# Reviewing substitutions in a minibinder against RelE

The target is the addiction module toxin RelE from Muribaculaceae.

Target sequence: MDEYHLCPLDDIGNPKYEFYFLYKNGRCFCKEFIDSLQQKSDIDELAELLAIMGKVDNNNLPQSKYRHITGGKRDRKDVYEFKTKHLRLYAIKKEPDNYLVVAGYKKGQDKDIAKVFRHFNYIPDRIAIKDESDEVEAGKDSGSDDVK

Starting binder sequence: SKEKRIKELKKLIKNNKKIKKERISEAEAYLKKLKEAGTEESKELIEETKQKIRFYKNWFRRQIAKYEREIKELEQ

Modelled complex:
């Protein structure tokens, strides 16, 4: 059985929605993508991308920055793209006010996003929230707090 | 090898500290100019610039801490 947990994405200013990295079996591909960014321009664009995420509020952003990803019959219908000129982050919108961030790519390095998200067709209704330091380090005995 | 990875991590830390300092300094200078202008248009830009400064401080701190921890693990 697959194990899921969330880590807060705390670098967004005063967002209307809560953002989390979604970990499946101890890995979040979006987090790995973000952590791999070392070029000054990429880090600047990441700051811009997080600002876009902080501004999202039902239909308030142009599709050049935020859009619904449509898929086929077997694909998830709740996947959204946040983007800048060169960066893309993909998230599942979990009602009422959450985005679970799953994947990230540079422009032109995208995979078939629908195929990626088929690995997330089942997500538990309740998912434990963990501290980022727990994810990086040492102890599984660090406190995990559900939704606080 | 461990020694090669430690060298890479030290380079990453140095680069991250350089970028952190540069970006925060630029943002603080811009923030000062916005506060001196004192317009209604600058109020929104002031808050956006403050948000960027918080992002750079937190992001680079976390990245550097991760690299430092990995070095400690490799050195045991």
């Amino acid at each position: 059985m697959d194990e899921y947990h969330l880590c807060p994405l705390d670098d967004i200013g005063n967002p209307k929605y809560e953002f989390y990295f979604l970990y499946k079996n101890g890995r979040c591909f979006c987090k790995e993508f973000i952590d791999s960014l070392q070029q000054k321009s990429d880090i600047d664009e990441l700051a811009e991308l997080l600002a876009i995420m902080g501004k999202v509020d039902n239909n308030n952003l142009p599709q050049s920055k935020y859009r619904h990803i449509t898929g086929g019959k077997r694909d998830r219908k709740d996947v959204y793209e946040f983007k800048t000129k060169h960066l893309r982050l993909y998230a599942i919108k979990k009602e009422p006010d959450n985005y679970l961030v799953v994947a990230g790519y540079k422009k032109g390095q995208d995979k078939d996003i629908a195929k990626v998200f088929r690995h997330f067709n089942y997500i538990p209704d309740r998912i434990a929230i963990k501290d980022e330091s727990d994810e990086v380090e040492a102890g599984k005995d660090s406190g995990s707090d559900d939704v606080k | 090898s461990k020694e090669k990875r430690i060298k890479e991590l030290k380079k990453l830390i140095k680069n991250n500290k350089k970028i952190k300092k540069e970006r925060i300094s630029e943002a603080e200078a811009y923030l000062k100019k916005l506060k001196e202008a004192g317009t209604e248009e600058s109020k929104e830009l002031i808050e956006e610039t403050k948000q960027k400064i918080r992002f750079y401080k937190n992001w680079f701190r976390r990245q550097i801490a991760k690299y430092e921890r990995e070095i400690k693990e490799l050195e045991q």

All structures and binding effects described here are computed predictions, not measurements.

## Trial 1: E22D, Q51E, E73Q

One would expect the E22D/Q51E/E73Q variant to bind more weakly than the starting design, which remains the current lead. Originally, binder E22 forms a salt bridge with target K40, Q51 rests against target G13, and E73 sits near the like-charged target E137. The variant cannot be placed reliably, so any benefit from easing that repulsion appears to be outweighed.

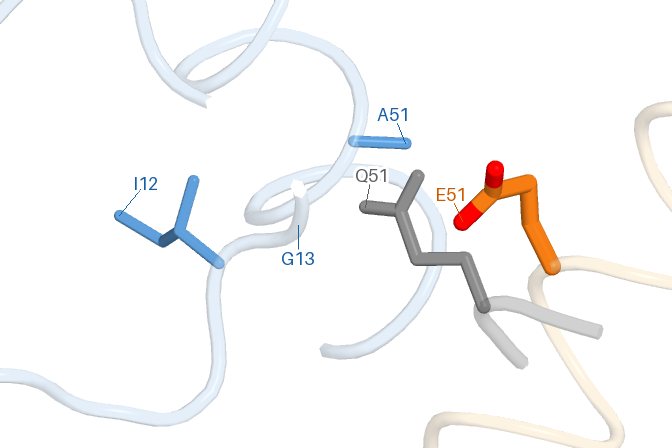
Q51E near target I12, G13 and A51, with the old side chain gray, the new one orange and target residues blue. Here and below, any dashes link polar atoms that lie close in one sampled model; only those that persist from model to model count as bonds in the text.

## Trial 2: L12S, I19E, Q63Y

Variant L12S/I19E/Q63Y is predicted to be a poorer binder than the current lead. On the binder's first helix, L12 lies against target Q38 and I19 against target K40 and I43. Polar replacements may spoil this packing, or tyrosine may crowd target D35, but the variant has no dependable bound structure to inspect.

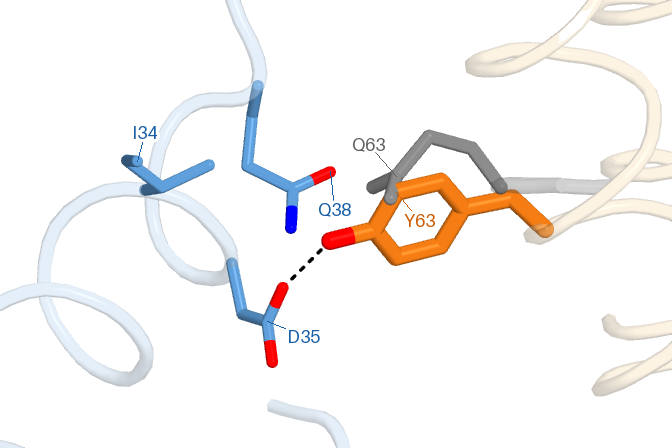
Q63Y beside target I34, D35 and Q38.

## Trial 3: F55Y

The F55Y substitution decreases the binder's predicted affinity. F55, on the second helix, sits against target D11, L46, A47 and L50. Adding just a hydroxyl leaves the binding mode uncertain, which suggests that this largely nonpolar patch lacks room or a hydrogen-bond partner for it.

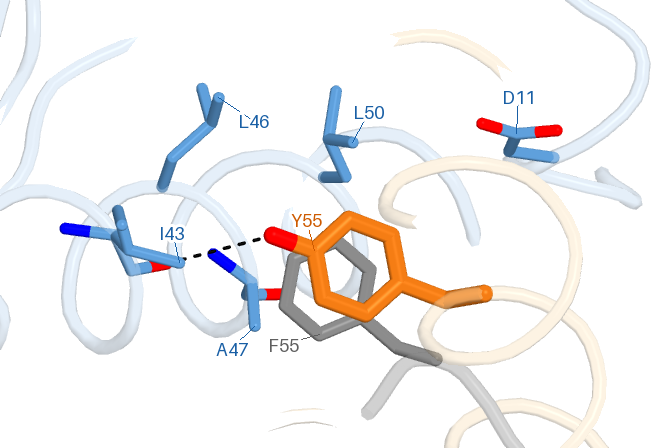
F55Y among target D11, I43, L46, A47 and L50.

## Trial 4: N58T, W59F, K66R

With N58T, W59F and K66R, one would expect tighter binding, and this variant becomes the current lead. Binder T58 packs against target D11, which asparagine only grazes. F59 keeps tryptophan's contacts with target I34 and L46 and adds target I43. R66 retains the salt bridge to target D35, while also packing against that residue and hydrogen-bonding to its backbone.

Elsewhere, binder Q63 gains a hydrogen bond to the same backbone, while Q51 and F55 lose their packing against target G13 and D11, respectively. The smaller ring may seat the second helix better, but no single substitution can be credited.

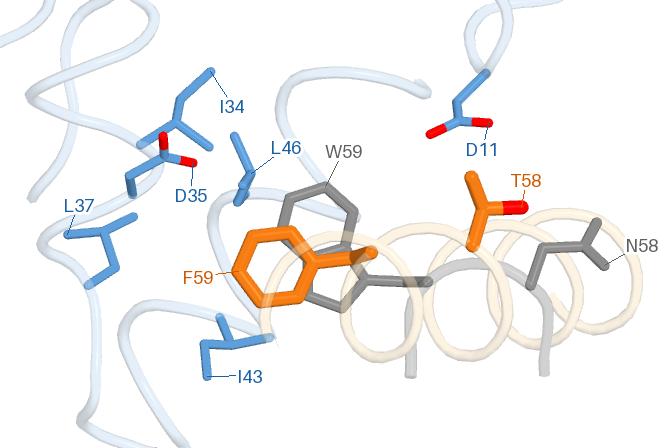
W59F and N58T with target D11, I34, D35, I43 and L46.

## Trial 5: Q51I, R54H, F59I

Variant Q51I/R54H/F59I is modelled as a severely compromised binder. Isoleucine cannot reproduce a side-chain hydrogen bond from binder Q51 to the backbone of target I12, nor offer F59's flat ring to target I34, I43 and L46. Either loss could explain why no reliable complex emerges, whereas binder R54 has only a glancing contact with target D11 to lose.

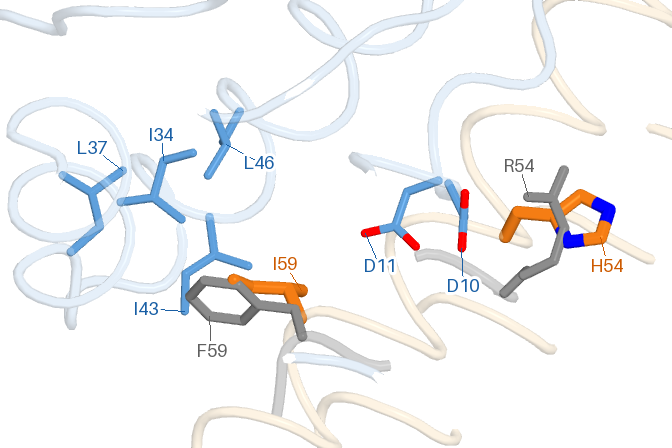
F59I and R54H with target D10, D11, I34, I43 and L46.

## Trial 6: E48G

E48G lowers the computed affinity relative to the current lead. Glycine gives up the salt bridge to target K55, and the distant binder R66 loses its hydrogen bond to the backbone of target D35. The charge pair probably helps hold the second helix in place, although glycine may also loosen the helix itself.

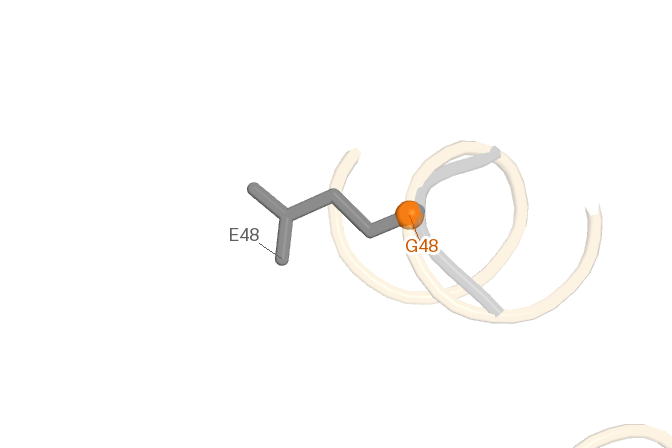
E48G, with the old binder laid onto the new pose and no target residue close enough to draw.

## Trial 7: F55I, Y56K, Q63A

The F55I/Y56K/Q63A variant is expected to bind far more weakly than the current lead. It removes two rings from the target helix spanning I43 to L50, along with the groups that hydrogen-bond binder Y56 to target D44 and binder Q63 to target D35. No convincing placement remains, and the three effects cannot be separated.

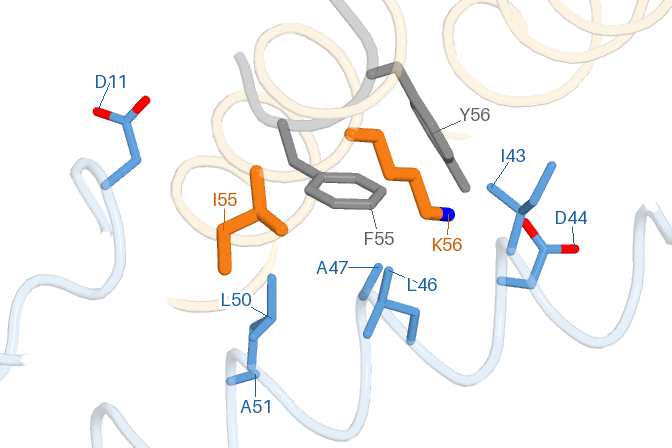
F55I and Y56K facing target I43, D44, L46, A47 and L50.

## Trial 8: L12Q, R54P, R66V

In the predictions, L12Q/R54P/R66V behaves as a much poorer binder. Binder L12 and R54 make little contact beforehand, but proline is liable to disrupt the second helix, and valine cannot replace R66's polar bonds to target D35. Both explanations are inferences, since the variant's position is unresolved.

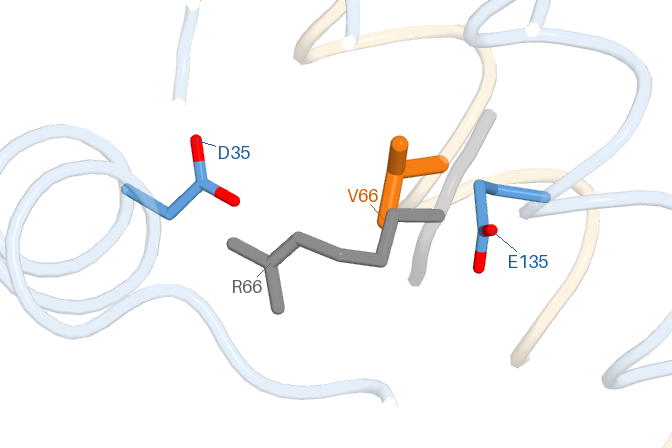
R66V near target D35 and E135.

## Trial 9: R62H

R62H increases the binder's predicted affinity and joins the current lead. Position 62 trades a salt bridge with target D11 for a hydrogen bond to target K31. Binder Q51 gains packing against target I12 and a hydrogen bond to the backbone of target L50, while Q63 stops packing against target D35. A compact, mostly neutral histidine plausibly suits the neighbouring lysine better than arginine does.

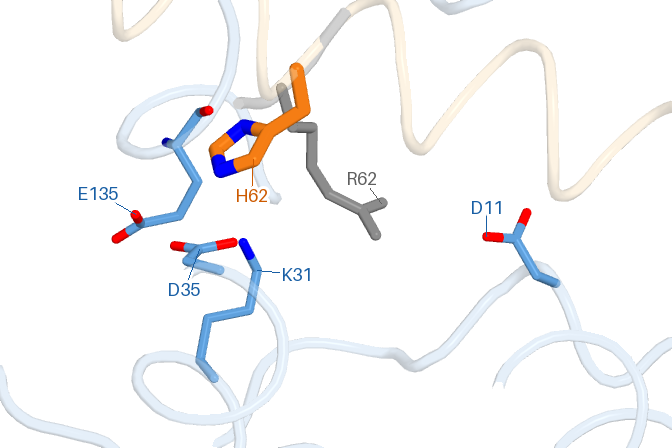
R62H among target D11, K31, D35 and E135.

## Trial 10: I19V, A27N, E68K

One would expect I19V/A27N/E68K to bind more tightly than the current lead, and all three substitutions carry forward. Binder V19 rests against target K40 as isoleucine does, while positions 27 and 68 have no lasting target contact before or after. Binder Q63 recovers its packing against target D35, but the contacts do not otherwise explain the gain.

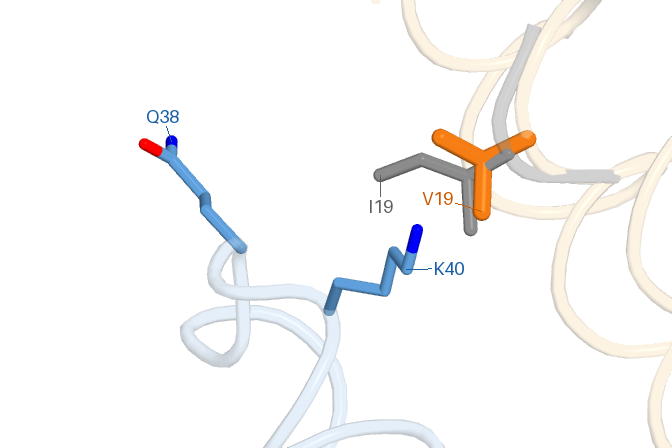
I19V beside target Q38 and K40.

## Trial 11: K52F, Q63N, K72A

Variant K52F/Q63N/K72A is predicted to be a weaker binder. Binder F52 gains packing against target A47, E48 and A51, and Y67 gains a hydrogen bond to target Q38. However, the shorter N63 loses the hydrogen bond and packing at target D35, and Y56 comes away from target A47. With position 72 outside the interface, these losses seem to outweigh the additions.

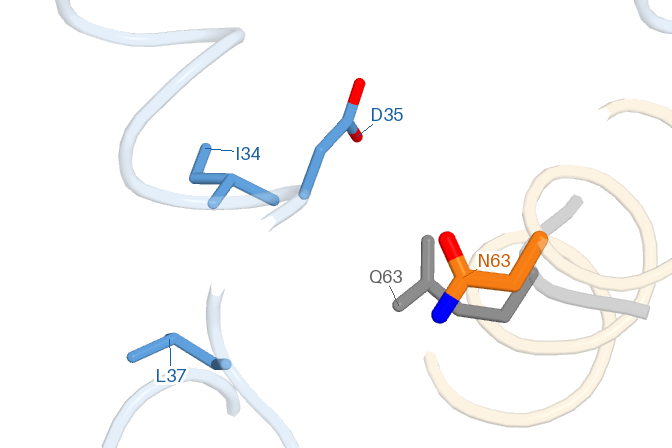
Q63N beside target I34, D35 and L37.

## Trial 12: Q63N, Y67N, E75K

Together, Q63N, Y67N and E75K sharply decrease the modelled affinity. Binder position 63 loses its hold on target D35, position 67 loses a light touch on target Q38, and position 75 stays out of contact. Asparagine again looks too short at 63, though the larger drop suggests that the accompanying substitutions matter too.

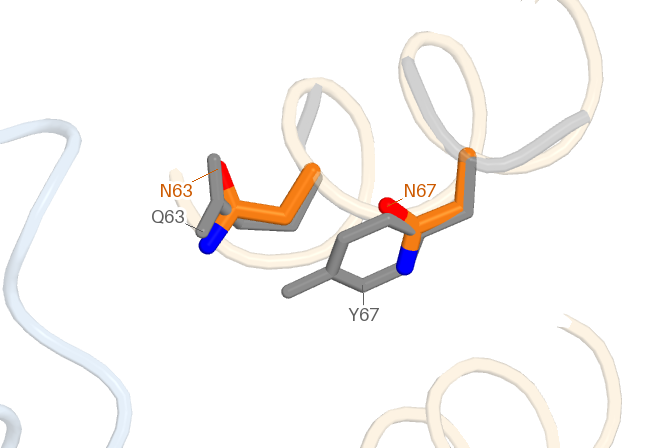
Q63N and Y67N, with the old binder laid onto the new pose and no target residue near enough to show.

## Trial 13: T58Y, F60L, Q63E

For T58Y/F60L/Q63E, one would expect far weaker binding than for the current lead. There, binder T58 meets target D11, F60 meets target I43, and Q63 bonds to the backbone of target D35. The variant yields no trustworthy complex. Glutamate may be repelled by target D35, while the bulkier 58 and smaller 60 may upset the fit.

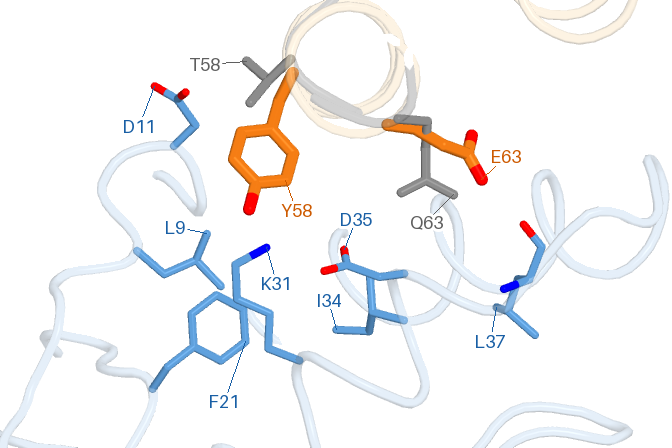
Q63E and T58Y with target D11, F21, K31, I34 and D35.

## Trial 14: E22D, R23K, R54K

Variant E22D/R23K/R54K is computed to be a greatly weakened binder, despite conserving every charge. Binder D22 loses the salt bridge to target K40, K23 keeps the bridge to target D44 without arginine's packing, and K54 only brushes target D10 and D11. Binder Q51, Y56 and Q63 also shed contacts. Reach and shape appear to matter alongside charge.

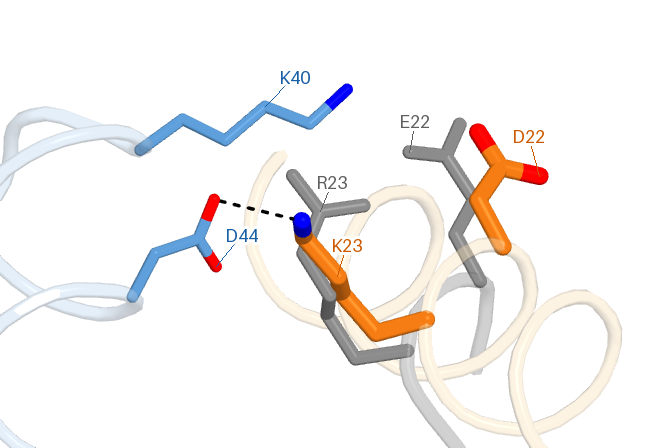
R23K and E22D opposite target K40 and D44.

## Trial 15: Q51H, R66E, R69M

Combining Q51H, R66E and R69M greatly reduces predicted affinity. Histidine may miss binder Q51's hydrogen bonds to the target backbone at I12 and L50, and E66 puts a negative charge where arginine pairs with target D35. Binder R69 has no stable contact to lose. The new contacts are unknown because the variant's placement is uncertain.

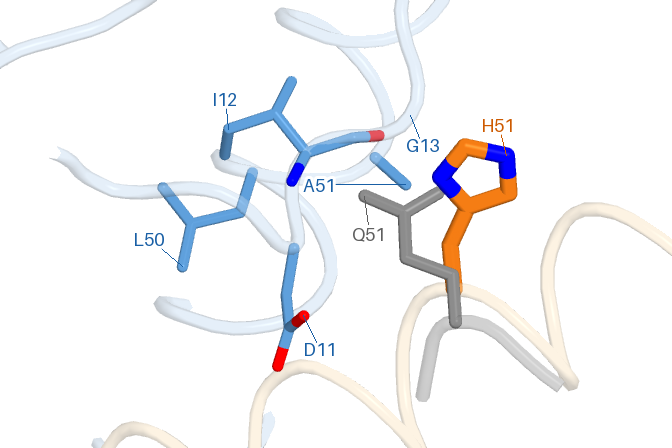
Q51H among target D11, I12, G13, L50 and A51.

## Trial 16: E44Q, Y56A, R66Y

One would expect E44Q/Y56A/R66Y to bind much more weakly than the current lead. Binder E44 has no consistent partner, but Y56 covers target I43 and A47 and hydrogen-bonds to target D44. Losing that side chain together with R66's salt bridge to target D35 probably explains the lack of a well-defined complex.

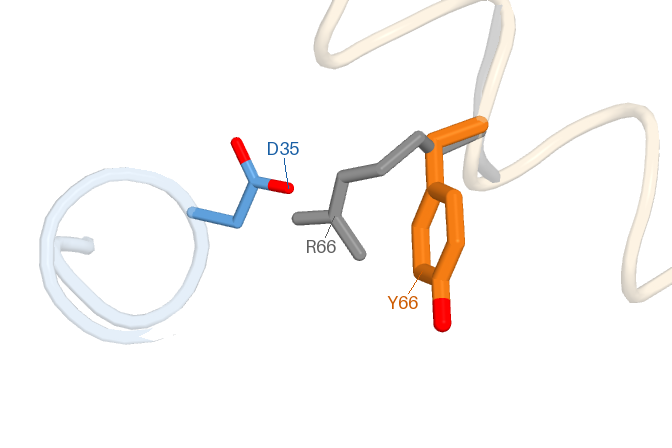
R66Y near target D35, with the variant laid onto the earlier design's pose.

## Trial 17: L12F, E44Q, R66K

Variant L12F/E44Q/R66K is modelled as a far poorer binder. Binder K66 only skims target D35, and Y56 loses its packing against target A47. F12 finds no lasting partner, and Q44 scarcely reaches target K55. The result fits a preference for arginine at 66, though the reversal is not tested alone.

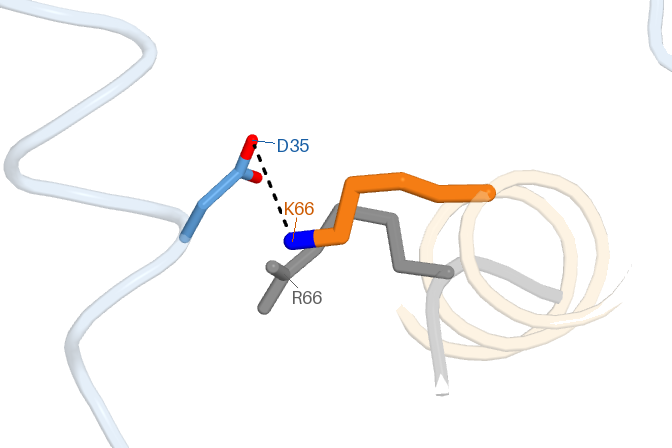
R66K beside target D35.

## Trial 18: Y67V, R69L, K72Y

The Y67V, R69L and K72Y substitutions strongly decrease the binder's computed affinity. Beforehand, these positions offer only a faint contact between binder Y67 and target Q38, and afterwards none engages the target steadily. The contacts do not account for so large a drop.

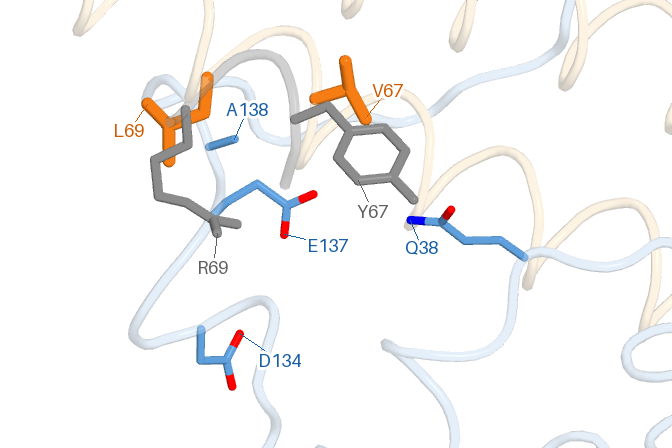
R69L and Y67V with target Q38, D134, E137 and A138.

## Trial 19: R66I

The R66I variant is expected to bind more weakly than the current lead. Isoleucine still packs against target D35 but forms neither the salt bridge nor the backbone hydrogen bond. Because this substitution stands alone, it is the clearest sign that arginine's polar end contributes beyond packing.

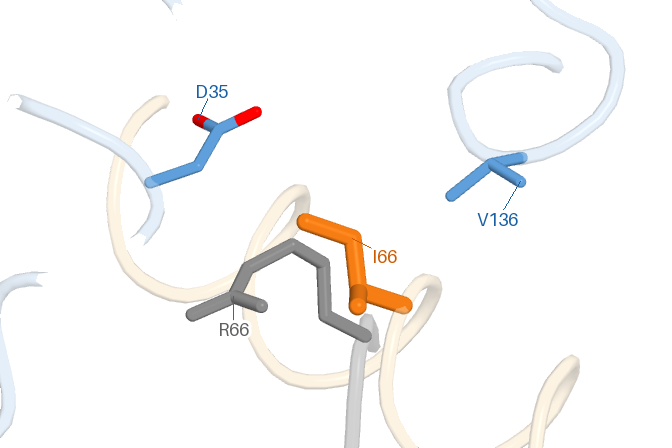
R66I near target D35 and V136.

## The resulting design

The best design is the trial 10 variant, which carries I19V, A27N, N58T, W59F, R62H, K66R and E68K. It is predicted to bind far better than the starting design, and its interface is modelled with confidence.

Final binder sequence: SKEKRIKELKKLIKNNKKVKKERISENEAYLKKLKEAGTEESKELIEETKQKIRFYKTFFRHQIARYKREIKELEQ

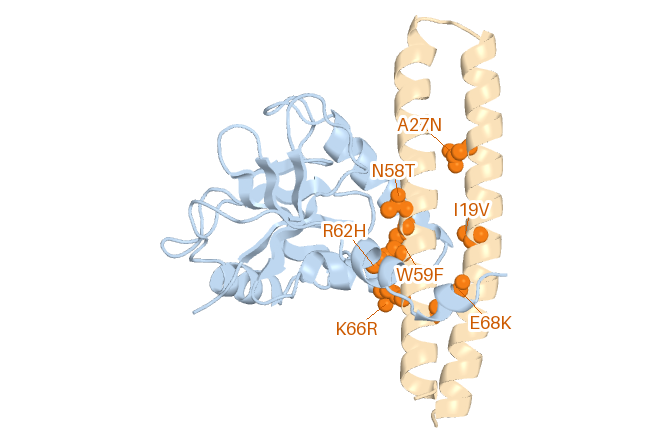
The whole final complex, with the target pale blue, the binder pale orange and side chains that differ from the start as orange spheres.

## What this target wants from a binder

The predictions favor an aromatic core on the binder's second helix, with F55, Y56, F59 and F60 covering target I34, I43, L46, A47 and L50. Beside it, they favor long hydrogen-bond donors, Q63 and R66, at target D35, and a compact H62 bonding to target K31 and D35.

Around the edges, binder Q51 bonds to the target backbone at I12 and L50, while the small T58 and V19 rest against target D11 and K40, respectively. Long charged side chains complete the interface: binder E22 pairs with target K40, R23 with target D44, and E48 with target K55.

Single substitutions argue against a ring hydroxyl at binder position 55, glycine at 48 and a nonpolar side chain at 66. Combined substitutions warn, less specifically, against removing core rings, shortening the charged residues at 22 and 23, or replacing Q51, Q63 or Y67. Neither conserved charge nor added hydrophobic contact is enough to ensure that predicted affinity holds.